# Reading a helical interface, edit by edit

The surface this binder covers is mostly one face of a target helix, lined with leucines and isoleucines and bordered by polar side chains and loops. The target is 6857_t:CDS:1 from Funneliformis, possibly just one domain of it, and the binder is a helical miniprotein of 93 residues. Every structure and outcome here comes from computation, not from measured binding.

Target sequence: MQSQQVRNKILSIRSTLNYNRIYTPTRDELQLIAAQTKDKLTGLSFLNLSIRFETNRLHLYDTSIIDSLSDQLWDSSTSYQQEQWTAYANDVNEINLSILRANEDLLKRISGLTEPQIVNSDFEQNFFFGVSFP

Starting binder: SSELLSAQRLEEAVKKLLAILIKIKLGADDPEYERKVKEIRRADADAAREFARENYDDVQRALDRLKERYADNPQALADIDLVFSYFERFLNQ

This is the structural model for those sequences.
């Protein structure tokens, strides 16, 4: 059972949140959310993270309040809205996989640039015999 | 875009860059290669950052030489600049 102080704080926060970003995030906002987590999201965990973004803009970091707000909004929402948050979560999960693959590909390309040529390179000689430069 | 990497993803990318440099120094067949890479993988963020600081000049020089070698390859130049930006951002966390 929540205390009256916690309920009053939640009501105050609810009056100041930007619900547009929570209910209708843009593609750019989904990319910002993806950049903040590598964990696979569910609809509820997406909602929780979206609320956390908005409370952080207000300099509010109380996780129990954030969790209570997300549970309240989830439990009072329609199944259609829950499906929308689940779809956003799936979009974020796909963005995260794409970022992971791009970074793996980048590092593979860097590794490929460092492969020895047919003739020994100054790069290899510097690495094997120290840091002195020719 | 790709510059919005989380702190954990920056750490992972930098650890892989350091492993590439160790491979170049020692060769993939050197038994010390695997041991040093395992040490880097196990490092927490503070230890990984210290490894990165200790090797900053070597990383910068190695990447500058790659840019000289591949000066006519715009994609390679962009890739080298991007991975170095990850390295610098990790050090500044």
């Amino acid at each position: 059972m929540q205390s009256q102080q916690v309920r009053n704080k939640i009501l105050s926060i609810r009056s100041t949140l930007n619900y547009n970003r929570i209910y209708t995030p843009t593609r750019d906002e989904l990319q910002l959310i993806a950049a903040q987590t590598k964990d696979k999201l569910t609809g509820l965990s997406f909602l929780n993270l979206s609320i956390r973004f908005e409370t952080n803009r207000l300099h509010l970091y109380d996780t129990s309040i954030i969790d209570s707000l997300s549970d309240q909004l989830w439990d009072s929402s329609t199944s259609y809205q829950q499906e929308q948050w689940t779809a956003y979560a799936n979009d974020v999960n796909e963005i995260n996989l794409s970022i992971l693959r791009a970074n793996e590909d980048l590092l593979k390309r860097i590794s490929g640039l460092t492969e020895p040529q047919i003739v020994n390179s100054d790069f290899e000689q510097n690495f094997f015999f120290g840091v002195s430069f020719p | 875009s790709s510059e919005l990497l989380s702190a954990q993803r920056l750490e992972e990318a930098v650890k892989k860059l350091l492993a590439i440099l160790i491979k170049i120094k020692l060769g993939a067949d050197d038994p010390e290669y695997e041991r040093k890479v395992k040490e880097i993988r196990r490092a927490d963020a503070d230890a990984a950052r210290e490894f990165a600081r200790e090797n900053y000049d070597d990383v910068q020089r190695a990447l500058d030489r790659l840019k000289e070698r591949y000066a006519d390859n715009p994609q390679a130049l962009a890739d080298i600049d991007l991975v170095f930006s990850y390295f610098e951002r990790f050090l500044n966390q």

Binder helix 1 runs along the target from Lys38 to Thr114, while helices 3 and 4 cover the stretch around target Leu106 and Leu113. Each variant is compared with the parent, the best design so far. Residues are the binder's unless marked as the target's.

## 1. Positions 69 and 70

Problem: What do R69H and Y70L do in helix 3?

Solution: They are expected to hurt badly, and the variant has no reliable pose. In the parent, Tyr70 rests on target Leu113 and hydrogen-bonds to its backbone, while Arg69 only grazes the target. Leucine cannot make that bond, a plausible cause, though the two edits are not separated.

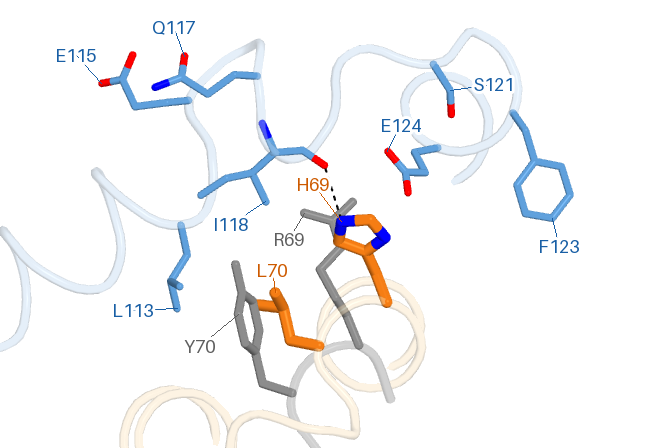
R69H and Y70L near target Leu113 and Glu115, with old side chains gray, new ones orange and target residues blue. Each close-up shows one of several predicted models, with close polar atoms joined by dashes; the description keeps to bonds found in a majority of the models.

## 2. Positions 13 and 36

Problem: How does the binder fare with A13L in helix 1 and K36I in helix 2?

Solution: It is expected to be a stronger binder. Ala13 hardly reaches target Leu107, whereas Leu13 packs against both that residue and target Asn103. Nearby, Leu17 gains contact with target Leu107 and Ile110. Position 36 makes no lasting contact either way, so filling space at 13 is the likelier explanation. Both edits carry forward.

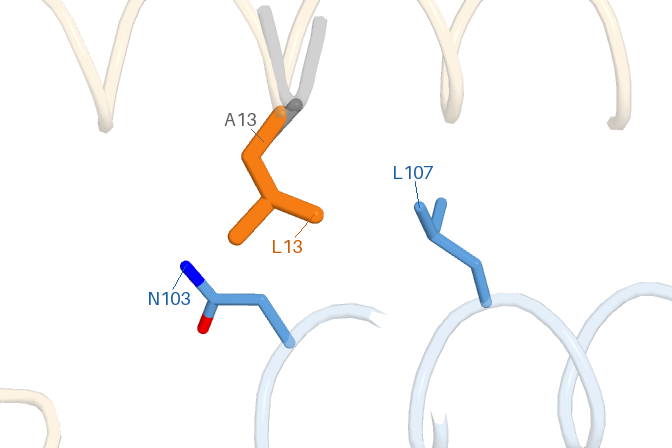
A13L beside target Asn103 and Leu107.

## 3. Positions 9 and 12

Problem: What follows from removing two helix 1 charges with R9Q and E12A?

Solution: Little change is expected, so the parent stays. Arg9's packing and backbone hydrogen bond with target Lys38 give way to a bond between Gln9 and target Asn96, and the pose shifts. Ala12 loses the salt bridge to target Lys38, which therefore seems dispensable here.

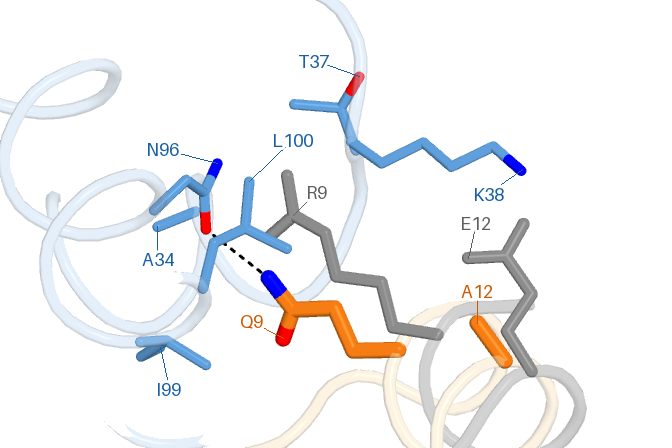
R9Q and E12A near target Lys38 and Asn96.

## 4. Positions 79 and 80

Problem: What happens when helix 4 takes D79N and I80A?

Solution: A much weaker binder is expected, with no trustworthy pose. The parent's Asp79 lies against target Leu106 and forms a salt bridge with target Arg109, while Ile80 covers target Leu113. Asparagine lacks the charge and alanine the reach, so either loss could be responsible.

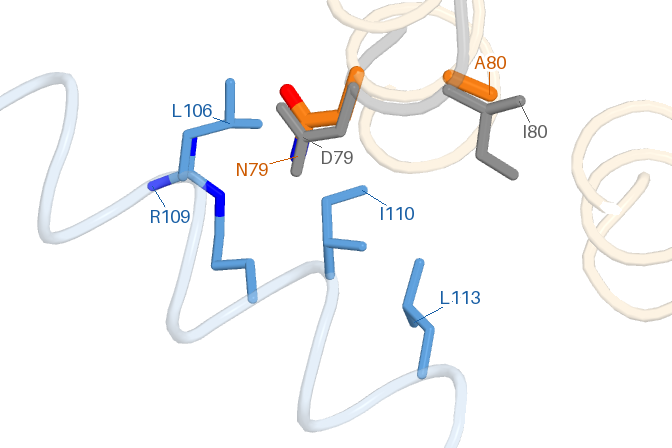
D79N and I80A laid onto the parent's pose, near target Arg109 and Leu113.

## 5. Positions 9, 13 and 20

Problem: How does helix 1 respond to R9K, L13I and I20T?

Solution: The trio is expected to hurt severely. Lys9 finds hydrogen bonds to target Ala34, Thr37 and Asn96, but the shifted pose sheds hydrophobic contacts. Ile13 loses target Leu107, Thr20 loses target Thr114, and Leu17 leaves target Leu107 and Ile110. The new polar bonds apparently cannot make up for that packing.

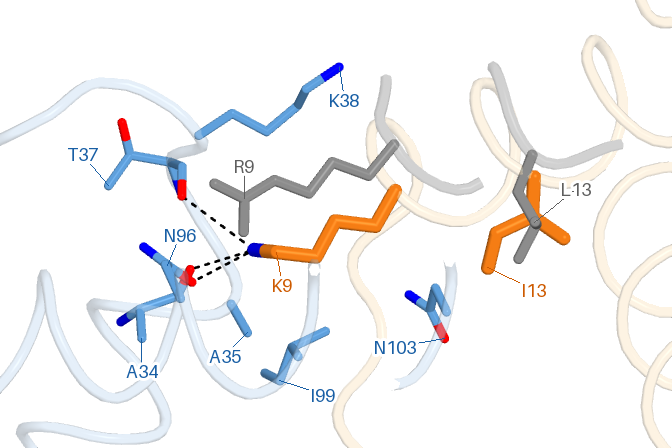
R9K and L13I near target Thr37, Asn96 and Asn103.

## 6. Positions 79 and 86

Problem: What is the effect of D79W with Y86F in helix 4?

Solution: This is expected to be a far weaker binder, and its placement is uncertain. Asp79 and Tyr86 both contact target Leu106 in the parent. Phenylalanine removes only a hydroxyl, whereas tryptophan adds bulk and forfeits the salt bridge to target Arg109. Both variants lacking Asp79 fare poorly, which suggests its charge matters, although each carries a second edit.

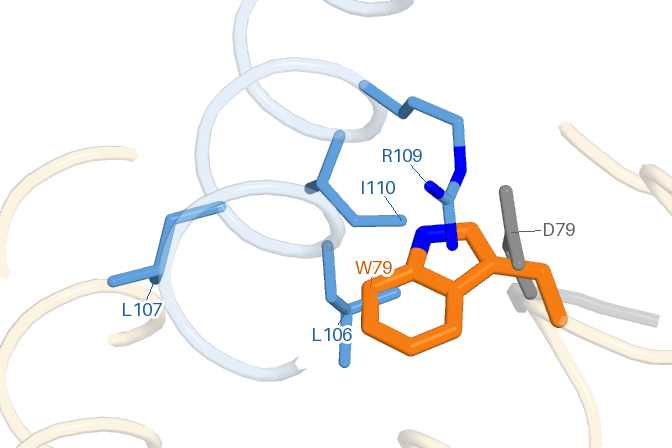
D79W laid onto the parent's pose, near target Leu106 and Arg109.

## 7. Positions 4 and 9

Problem: What if R9Q is paired with L4E in the N-terminal loop?

Solution: The pair is expected to make little difference. Leu4 packs against target Gln31, while Glu4 only brushes target Ile99 in a shifted pose. Gln9 again trades target Lys38 for a hydrogen bond to target Asn96, so glutamine looks like an even exchange for arginine.

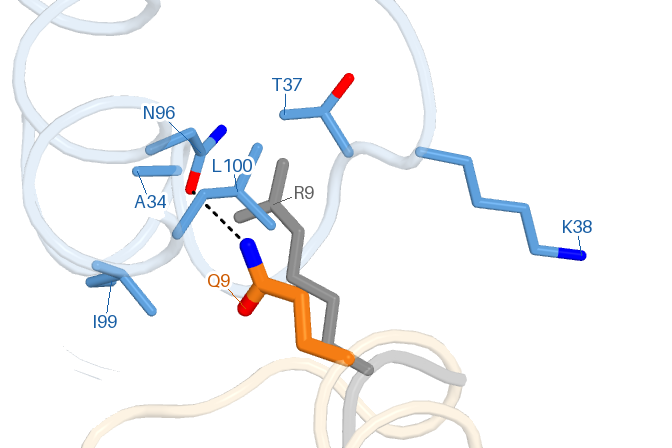
R9Q near target Lys38 and Asn96.

## 8. Positions 4, 17 and 24

Problem: Where do L4F, L17Y and I24N leave the design?

Solution: They are expected to hurt. Tyr17 keeps target Leu107 and Ile110 and adds target Leu106, but Leu13 loses target Leu107 and Arg9 loses its backbone bond to target Lys38. Phe4 only skims target Gln31, and Asn24 still meets target Thr114. The larger ring at 17 may disturb its neighbors' fit.

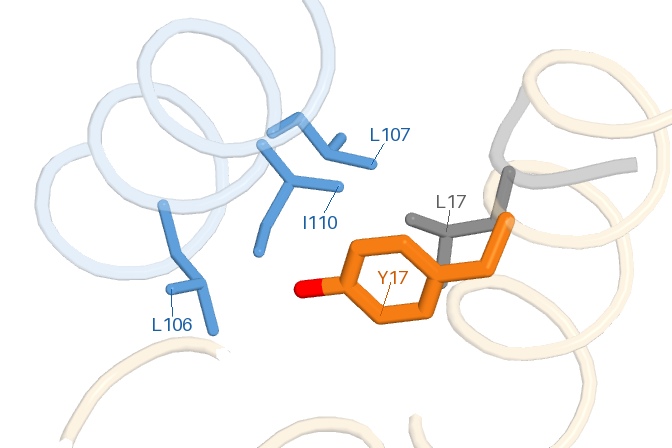
L17Y against target Leu106, Leu107 and Ile110.

## 9. Positions 5, 8 and 24

Problem: What comes of the polar edits L5Q, Q8E and I24Q?

Solution: Together they are expected to help, and all three join the parent. Leu5 makes only glancing contact, whereas Gln5 hydrogen-bonds to target Asn103, a natural pairing of amides. Glu8 sits more loosely on target Lys38 than Gln8, and Gln24 retains target Thr114. As the pose shifts, Arg9 reaches target Ile99 and Ile20 reaches target Leu107. The credit may be shared.

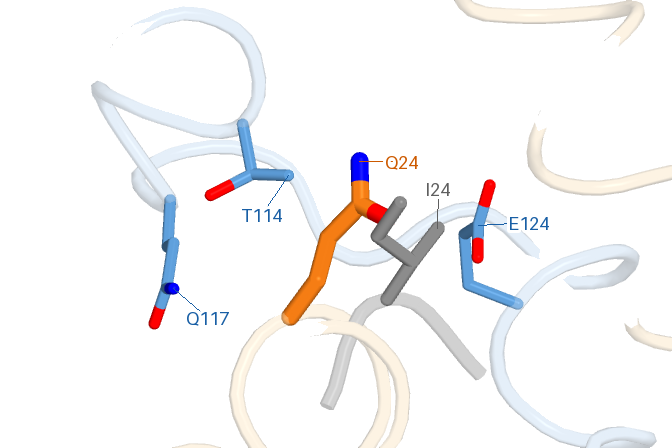
I24Q near target Thr114 and Gln117, with the old binder laid onto the new pose.

## 10. Positions 18 and 36

Problem: Do L18H in helix 1 and I36L in helix 2 matter?

Solution: Binding is expected to stay about level. Leu18 and Ile36 barely reach target Phe128 and Phe133, respectively, and their replacements make no lasting contact. The pose moves, with Ser6 gaining target Thr37 and Ile20 losing target Leu107. Both edited sites appear peripheral.

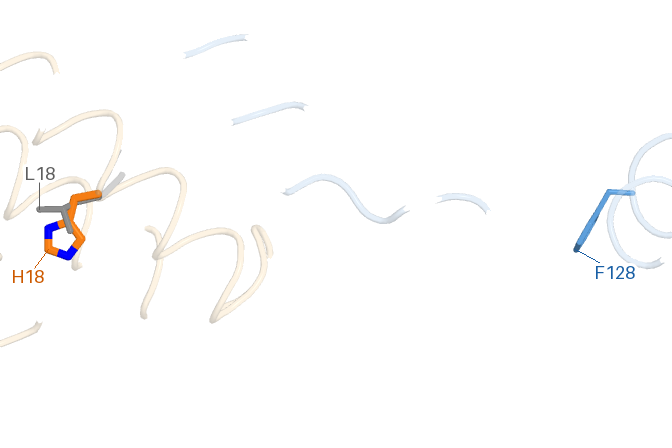
L18H near target Phe128.

## 11. Positions 8, 25 and 76

Problem: What do E8L, K25Q and A76E do together?

Solution: They are expected neither to help nor to hurt. In a shifted pose, Leu8 packs against target Lys38, and Glu76 keeps alanine's contact with target Leu113. Gln25 gives up Lys25's hydrogen bonds to the target backbone from Gln125 to Phe127, suggesting that this C-terminal stretch contributes little.

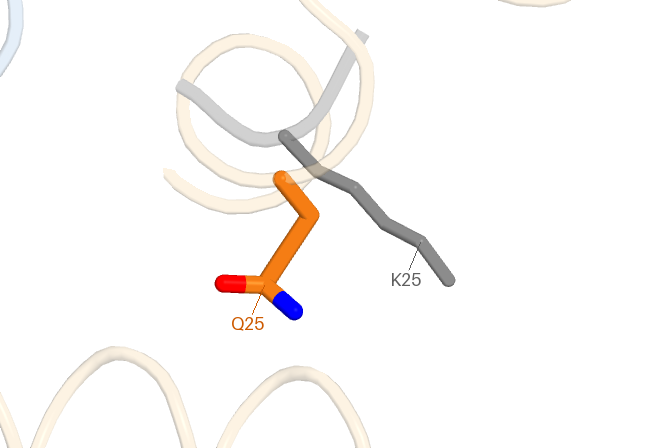
K25Q with the old binder laid onto the new pose and no target residue close enough to draw.

## 12. Positions 36, 50 and 82

Problem: How do I36W, E50L and L82M, on three different helices, affect the design?

Solution: The expected binding is much the same, though the pose shifts. Neither Trp36 nor Leu50 holds any contact with the target. Met82 takes over Leu82's packing on target Leu106, as suits a flexible hydrophobic side chain of similar size.

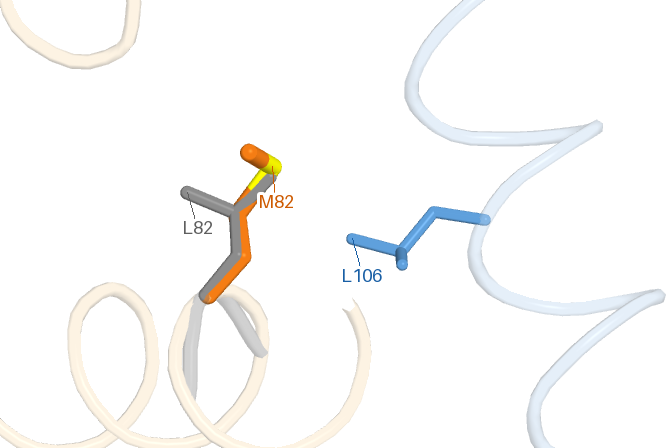
L82M beside target Leu106, with the old binder laid onto the new pose.

## 13. Positions 16 and 70

Problem: What happens with K16L in helix 1 and Y70W in helix 3?

Solution: No real change is expected. Leu16 rests on target Leu107 as lysine does. Trp70 preserves both the packing on target Leu113 and the bond to its backbone. Tyrosine and tryptophan each offer a ring and a hydrogen-bond donor, which may be what the leucine of variant 1 lacks.

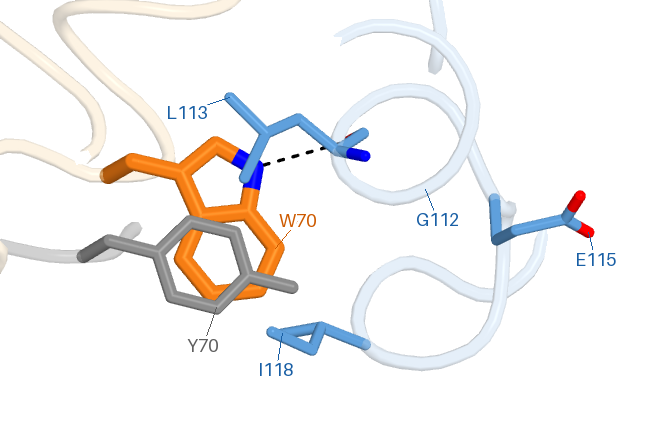
Y70W near target Gly112, Leu113 and Glu115.

## 14. Positions 9 and 58

Problem: What results from R9M in helix 1 and D58L in helix 3?

Solution: A stronger binder is expected, and both edits are kept. Met9 gives up arginine's hydrogen bonds to target Ala34, Thr37 and Asn96 but still packs against target Lys38, Asn96 and Ile99. Filling that space without burying a charge may be favorable. However, Leu58 also drops Asp58's contact with target Phe127 and the pose shifts, so methionine cannot take sole credit.

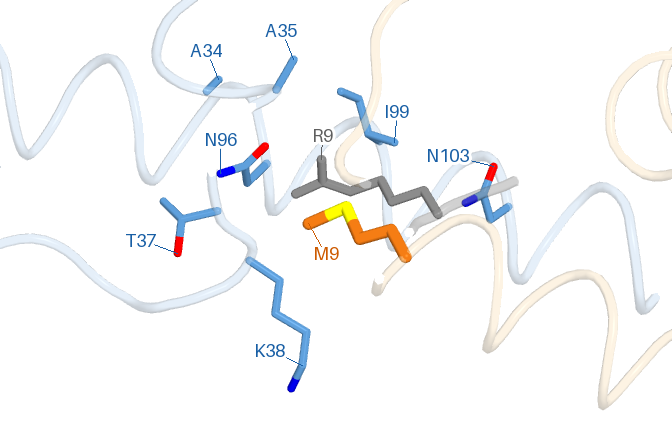
R9M among target Lys38, Asn96 and Ile99.

## 15. Positions 25 and 41

Problem: Does the design respond to K25A in helix 1 and R41E in helix 2?

Solution: The expected effect is negligible. In this parent, neither position keeps a contact with the target, before or after editing. Elsewhere, Leu17 gains target Leu107 and Ile110, while Ile20 loses target Leu107 and Lys16 loses a salt bridge to target Glu104, changes that may offset each other.

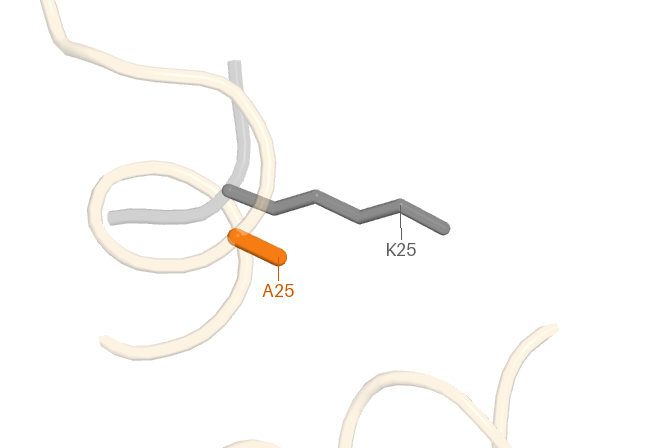
K25A, with no target residue close enough to draw.

## 16. Positions 4 and 9

Problem: What does L4E do in company with M9K?

Solution: This variant is expected to be a weaker binder. Position 4 stays marginal. Lys9 hydrogen-bonds to target Thr37 and Asn96 but loses methionine's packing on target Lys38 and Ile99. Since L4E is tolerated in variant 7, lysine is the likelier cause, and its extra bonds again bring no evident reward.

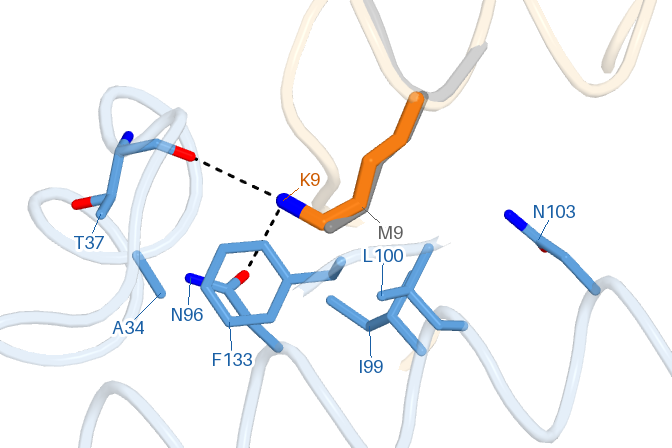
M9K near target Thr37, Asn96 and Ile99, with the old binder laid onto the new pose.

## 17. Positions 6, 66 and 83

Problem: How do the hydrophobic edits S6L, L66I and V83F play out?

Solution: They are expected to hurt a great deal. Ser6 sits on target Thr37, but Leu6 lands on target Leu100, Asn103, Glu104 and Leu107. Phe83 trades target Leu106 for Leu107, while Ile66 keeps its partners. Gln5 loses its bond to target Asn103, and Glu8 leaves target Lys38. Added bulk at 6 or 83 may push the binder out of register.

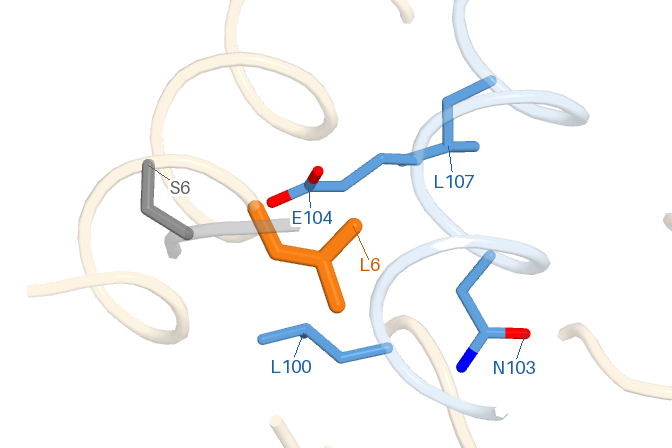
S6L near target Leu100, Asn103 and Leu107, with the old binder laid onto the new pose.

## 18. Positions 7 and 80

Problem: What about A7V in helix 1 and I80F in helix 4?

Solution: Expected binding is roughly unchanged. Val7, like alanine, only grazes target Ala35. Phe80 keeps target Leu113 and adds target Ile110, but Leu66 and Ala76 lose their hold on target Leu113. The ring seems to redistribute packing more than add to it.

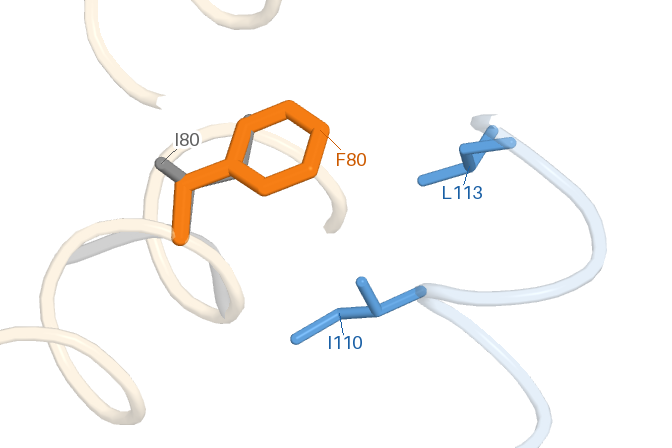
I80F beside target Ile110 and Leu113, with the old binder laid onto the new pose.

## 19. Positions 3 and 4

Problem: What do E3I and L4I change in the N-terminal loop?

Solution: They are expected to leave binding about where it is. Ile3 gains packing on target Ile99 where glutamate has none, and Ile4 stays as loosely engaged as leucine. A contact from a probably mobile chain end may count for little.

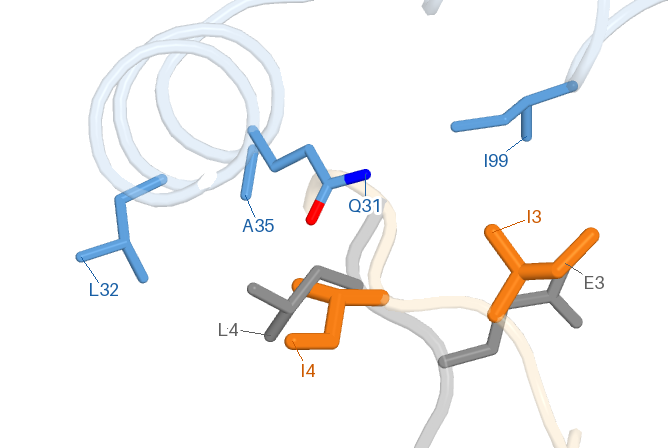
E3I and L4I near target Gln31, Ala35 and Ile99.

## What this target wants

The best design is variant 14, carrying L5Q, Q8E, R9M, A13L, I24Q, K36I and D58L. It has a confidently modelled interface and is expected to be a far stronger binder than the start.

Final binder: SSELQSAEMLEELVKKLLAILIKQKLGADDPEYERIVKEIRRADADAAREFARENYDLVQRALDRLKERYADNPQALADIDLVFSYFERFLNQ

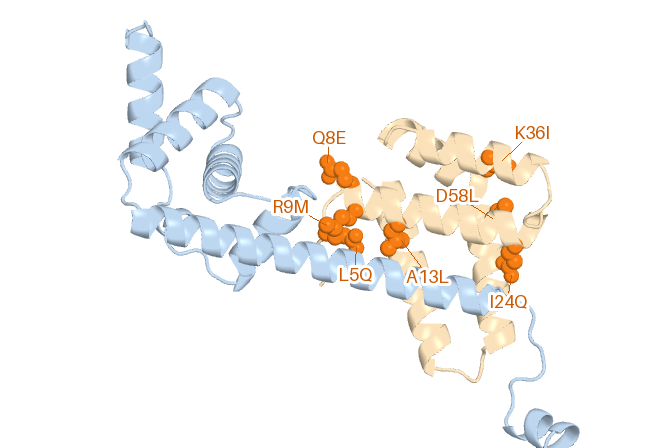
The final complex, with the target pale blue, the binder pale orange and side chains that differ from the start as orange spheres.

Along helix 1, the predictions favor hydrophobic packing: leucine at 13 and isoleucine at 20 against target Leu107, and methionine at 9 between target Lys38 and Ile99. Just before that helix, they favor Gln5 to hydrogen-bond with target Asn103, and a small Ser6.

On helices 3 and 4, they favor an aromatic hydrogen-bond donor at 70 and large hydrophobic side chains at 66 and 80, all around target Leu113. Asp79 pairs with target Arg109, while Leu82, Val83 and Tyr86 cover target Leu106.

Most edits come in groups, so single-position advice remains an inference. The predictions disfavor variants that remove the charge at 79, lose the ring and donor at 70, put lysine at 9, shrink 20 or 80, or add bulk at 6, 17 or 83. Peripheral positions such as 3, 7, 18, 25, 41 and 50 appear to offer room for change, but little to gain.